# Reading a Minibinder Interface on a DUF5659 Protein

The binder covers a mostly helical surface of its target, a DUF5659 domain-containing protein, along with nearby loops and a little of a strand. Both nonpolar and charged side chains line this site, which the 89-residue minibinder meets with its first and third helices.

Target sequence: MSRDRLHGDLICTEDGYKTCDLYLAAFFATAGCPIKSTTRDAKKVFFLFENNELIEKLKSDYFLRQAKVDALSYADNIKSLKSLCASIIGSRDSHR

Starting binder: SEAEEELMELFREMDAIDDAIIQIMAELAQNGGNSEELIQELREKIEEDEELVQEAKEVAEDASEDYQQLVQIFAMTAEFFQAMGDQAS

All structures and binding effects described here are predicted by computation, and none was measured. Each variant makes one swap in the parent, the best design up to that point, and replaces it only by outperforming it.

## 1. D15S

Binder Asp15, in helix 1, forms a salt bridge with target Lys82 and a hydrogen bond with Ser83. What happens with serine in its place?

The swap is predicted to be strongly deleterious. The variant cannot be placed reliably on the target, suggesting that a hydroxyl is a poor substitute for the negative charge.

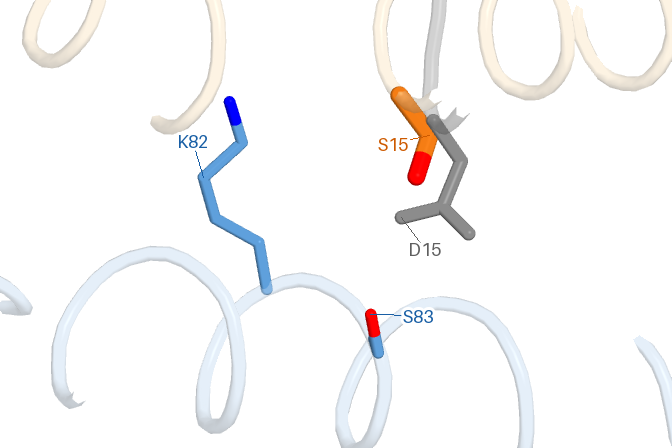
D15S beside target Lys82 and Ser83, with the old side chain gray, the new one orange and target residues blue. Throughout, dashed lines are the polar contacts of just the one model drawn; a bond that most other predictions lack is treated as absent in the text.

## 2. D66R

In helix 3, binder Asp66 pairs with target Arg40 and rests against Ile89. How does arginine compare?

It underperforms in silico. Arg66 touches target Ile89 and Arg92, but its charge lies near both Arg40 and Arg92, so repulsion probably replaces attraction.

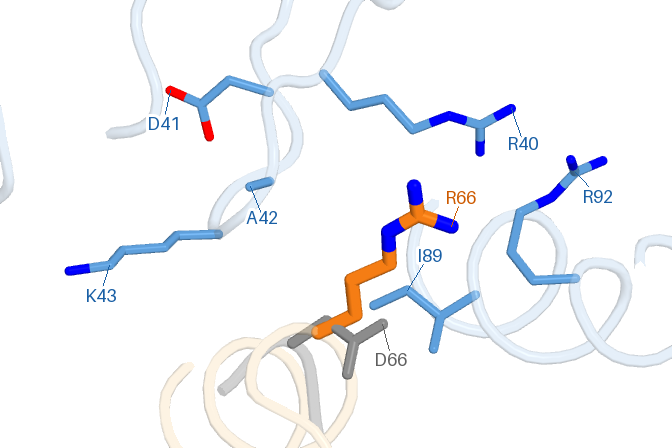
D66R with target Arg40, Lys43, Ile89 and Arg92.

## 3. M8R

Binder Met8 lies in helix 1 against target Gly90. What does arginine do here?

The predicted effect is neutral. Arg8 finds no lasting partner, and contacts along helix 3 rearrange. The methionine contact appears dispensable, though the parent stays unchanged.

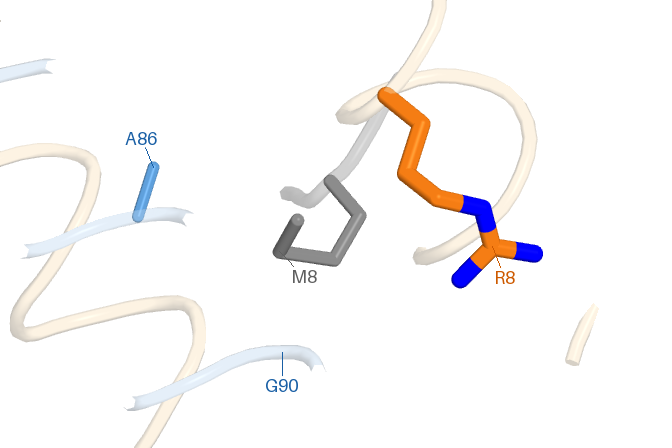
M8R near target Ala86 and Gly90.

## 4. M76A

Binder Met76, in helix 3, meets target Tyr23 through packing and a backbone hydrogen bond. How does trimming it to alanine turn out?

Variant and parent are about level in silico. Ala76 keeps both interactions, which suggests that they do not need a long side chain.

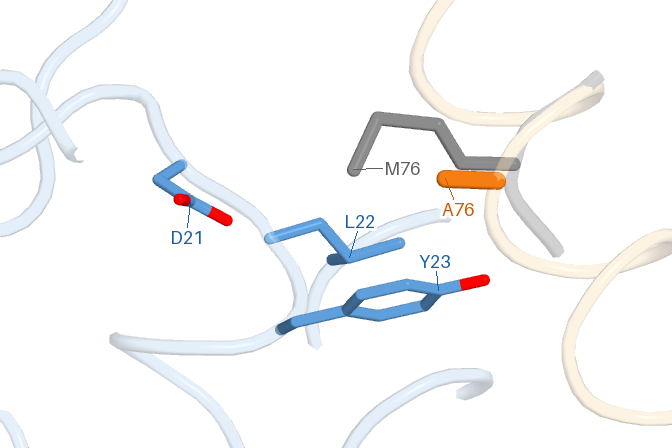
M76A with target Asp21, Leu22 and Tyr23.

## 5. I22K

From helix 1, binder Ile22 presses against target Ala75. What follows when it becomes lysine?

The variant underperforms badly in silico, and no dependable binding arrangement emerges. A likely cause is the cost of putting a charge into a nonpolar contact.

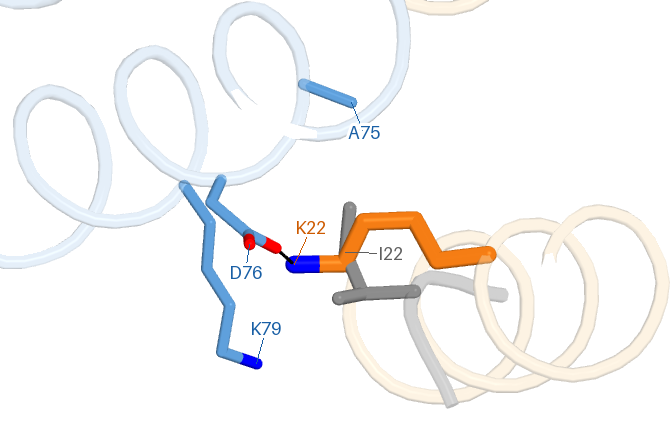
I22K near target Ala75, Asp76 and Lys79.

## 6. A29R

Binder Ala29, farther along helix 1, has no consistent contact with the target. What is the effect of arginine?

This swap is predicted to be beneficial, and the variant becomes the parent. Arg29 forms a salt bridge with target Asp70 and lies against Leu72. Its length probably lets it reach partners that alanine cannot.

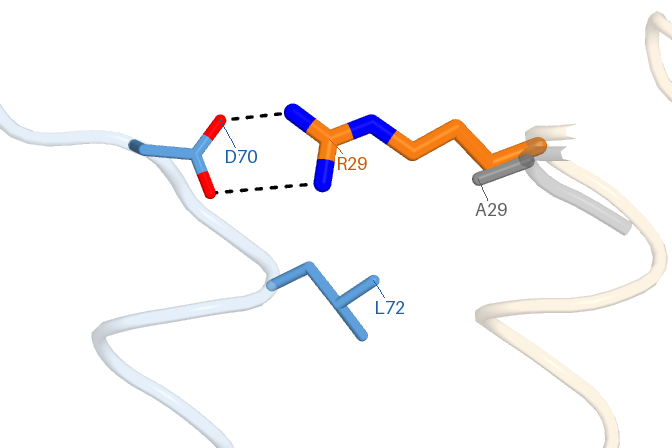
A29R with target Asp70 and Leu72.

## 7. E65K

Binder Glu65, in helix 3, makes a salt bridge to Lys43 in a target loop. How does lysine fare at position 65?

It is predicted to be deleterious. Lys65 only grazes target Lys43, and the loss of the charge pair is the likely explanation.

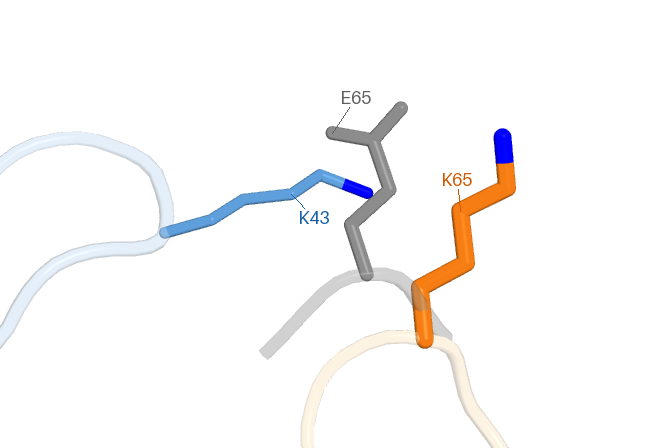
E65K beside target Lys43.

## 8. F74Y

The ring of binder Phe74, in helix 3, sits against target Lys82 and Ala86. What comes of adding tyrosine's hydroxyl?

The variant underperforms the parent in silico. Tyr74 still touches Lys82 but leaves Ala86, and other contacts lapse, including binder Asp15's hydrogen bond to target Ser83. The hydroxyl may fit poorly here and disturb the surrounding packing.

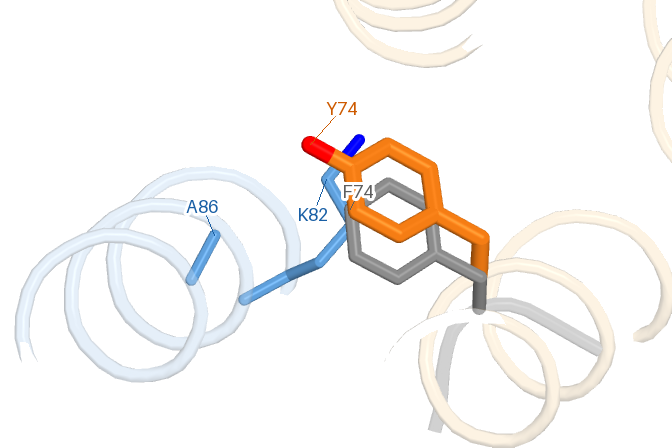
F74Y with target Lys82 and Ala86.

## 9. M76K

Binder Met76 still lies against target Tyr23, with a backbone hydrogen bond between them. What if it becomes lysine?

The swap is predicted to be neutral. Lys76 keeps the packing, while hydrogen bonding to Tyr23 passes to binder Ile73 and Thr77. Together with the alanine result, this points to a tolerant position.

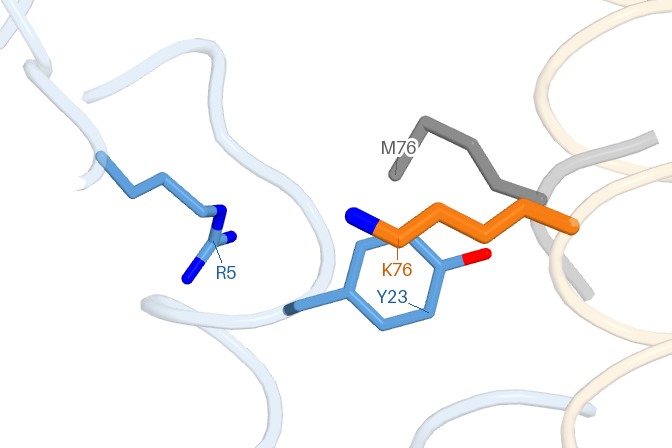
M76K near target Arg5 and Tyr23.

## 10. E65I

Binder Glu65 pairs with target Lys43 in the parent. How does nonpolar isoleucine perform instead?

In silico, it underperforms. Ile65 has no steady partner, the binder shifts, and the bridge from its Asp66 to target Arg40 breaks. Binder Glu4 picks up Lys43, apparently without compensating. Both swaps at position 65 suggest that the acid matters.

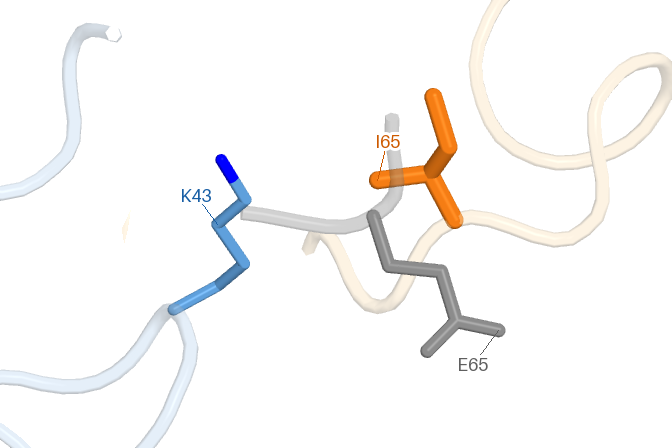
E65I beside target Lys43.

## 11. I73T

Binder Ile73, in helix 3, contacts target Lys82. What does the smaller, more polar threonine change?

The variant outperforms its parent in silico, so I73T is carried forward. Thr73 only brushes target Leu22 and Lys82, while binder Tyr67 gains packing and a hydrogen bond with target Asp93. The local contacts do not explain the gain.

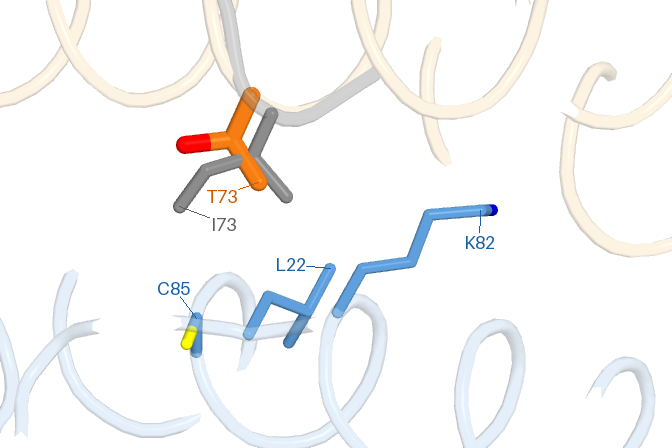
I73T with target Leu22, Lys82 and Cys85.

## 12. Q69N

Binder Gln69, in helix 3, makes glancing contact with target Lys43 and Lys44. What results from shortening it to asparagine?

The prediction is neutral, and glutamine stays. Asn69 forms a hydrogen bond with the backbone of target Lys43, which may add little because water can satisfy the same groups.

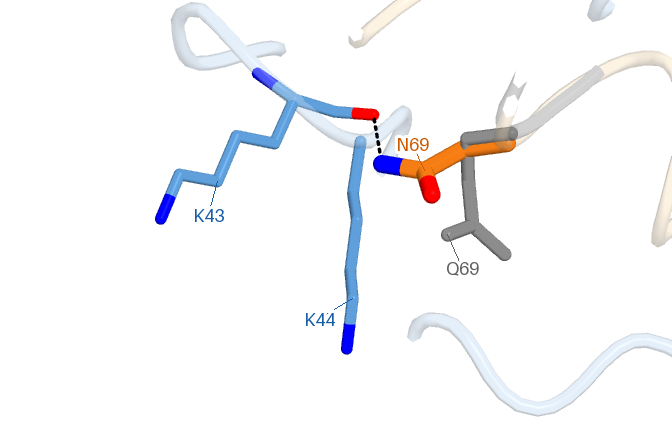
Q69N near target Lys43 and Lys44.

## 13. D15R

Binder Asp15 now touches target Lys79 as well as bonding with Lys82 and Ser83. How does arginine do in this spot?

It underperforms by a wide margin in silico, leaving no credible model of the complex. Since serine also fares poorly, the acid's pairing with Lys82 seems central, and a positive charge could add repulsion.

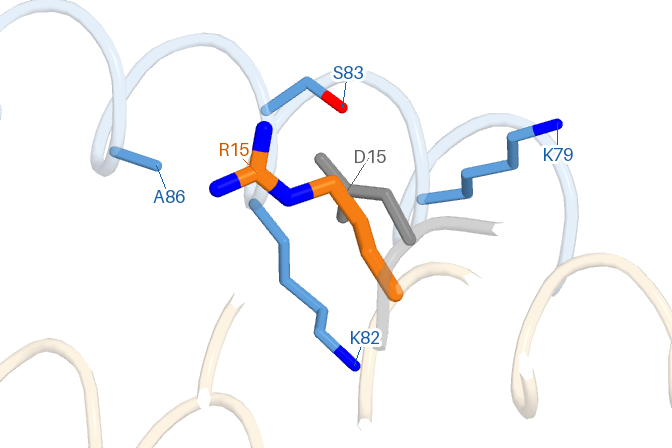
D15R with target Lys79, Lys82, Ser83 and Ala86.

## 14. D18W

Binder Asp18, in helix 1, also forms a salt bridge with target Lys82. What happens when tryptophan replaces it?

A strongly deleterious effect is predicted, and the binder's position becomes uncertain. Lost charge, added bulk or both could be responsible.

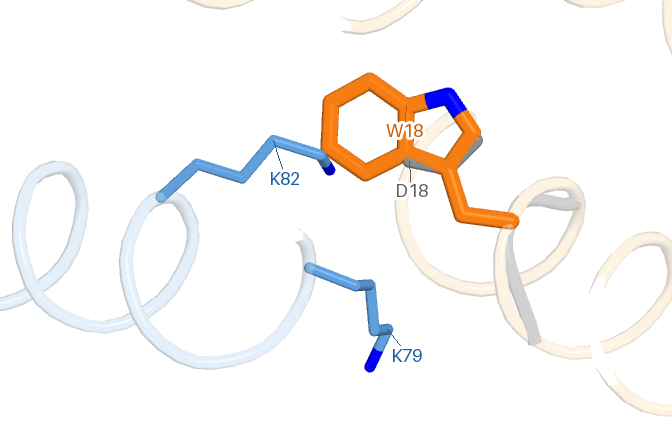
D18W, overlaid on the parent's pose, near target Lys79 and Lys82.

## 15. E5Y

Binder Glu5, early in helix 1, has no regular partner on the target. What does tyrosine bring?

Performance is essentially unchanged in silico, so the swap is not kept. Tyr5 makes no lasting contact either, probably because the position lies outside the interface proper.

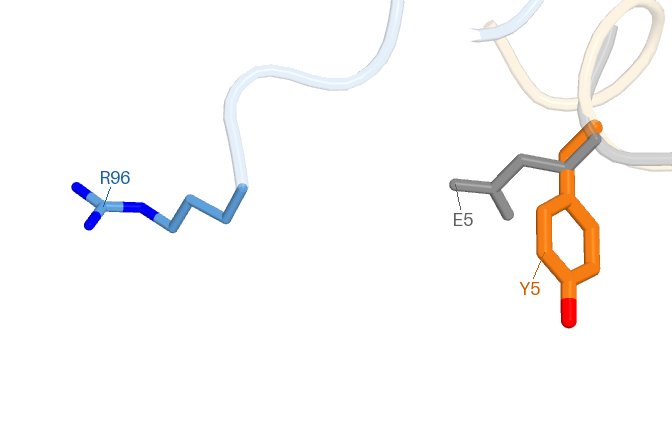
E5Y with target Arg96.

## 16. T77A

Binder Thr77, in helix 3, nestles against target Ile78 and Lys82. How does alanine compare?

The swap is predicted to be beneficial and joins the parent. Ala77 touches only Lys82, but binder Thr73 now settles against target Leu22 and Lys82, and binder Phe81 against target Ala75. A smaller side chain may let the helix seat more closely.

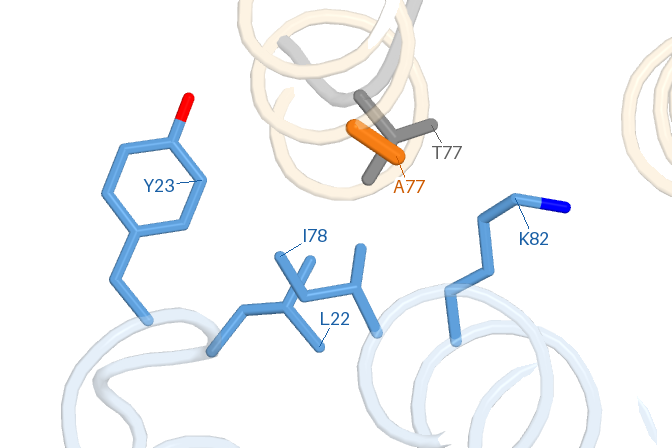
T77A with target Leu22, Tyr23, Ile78 and Lys82.

## 17. Q69N

In this parent, binder Gln69 rests against target Lys44. What does asparagine do in the new background?

It is again predicted to be neutral and is not adopted. Asn69 keeps the Lys44 contact and bonds to the backbone of target Lys43, so an extra hydrogen bond need not improve predicted binding.

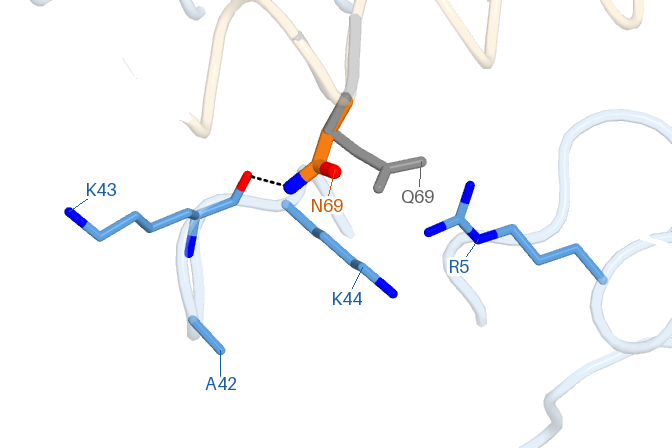
Q69N with target Arg5, Ala42, Lys43 and Lys44.

## The resulting design

The best design carries A29R, I73T and T77A. It far outperforms the starting binder in silico, and its interface is predicted with confidence.

Final binder: SEAEEELMELFREMDAIDDAIIQIMAELRQNGGNSEELIQELREKIEEDEELVQEAKEVAEDASEDYQQLVQTFAMAAEFFQAMGDQAS

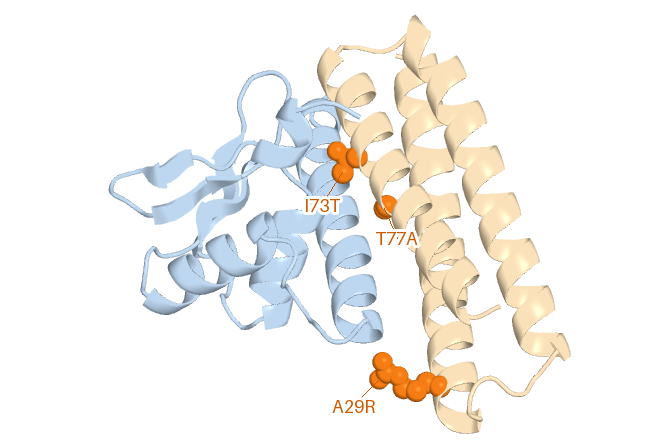
The final complex, with the target pale blue, the binder pale orange and side chains that differ from the start as orange spheres.

## What this target wants

The predictions favor acidic binder residues opposite the target's basic ones. Binder Asp15 and Asp18, which share target Lys82, appear especially important, while binder Glu65 and Asp66 pair with target Lys43 and Arg40. Where the target offers the acidic Asp70, arginine is favored at binder position 29.

For packing, the models favor keeping binder Ile22 against target Ala75 and binder Phe74 against target Lys82 and Ala86. Binder Leu70, Phe80 and Met84 also make nonpolar contacts, but no swap tests them. Smaller side chains do better at binder positions 73 and 77, namely threonine and alanine, while positions 5, 8, 69 and 76 tolerate the swaps tried.

The predictions argue against removing or reversing the binder's negative charges at 15, 18, 65 and 66, placing lysine at 22, or adding a hydroxyl to the ring at 74.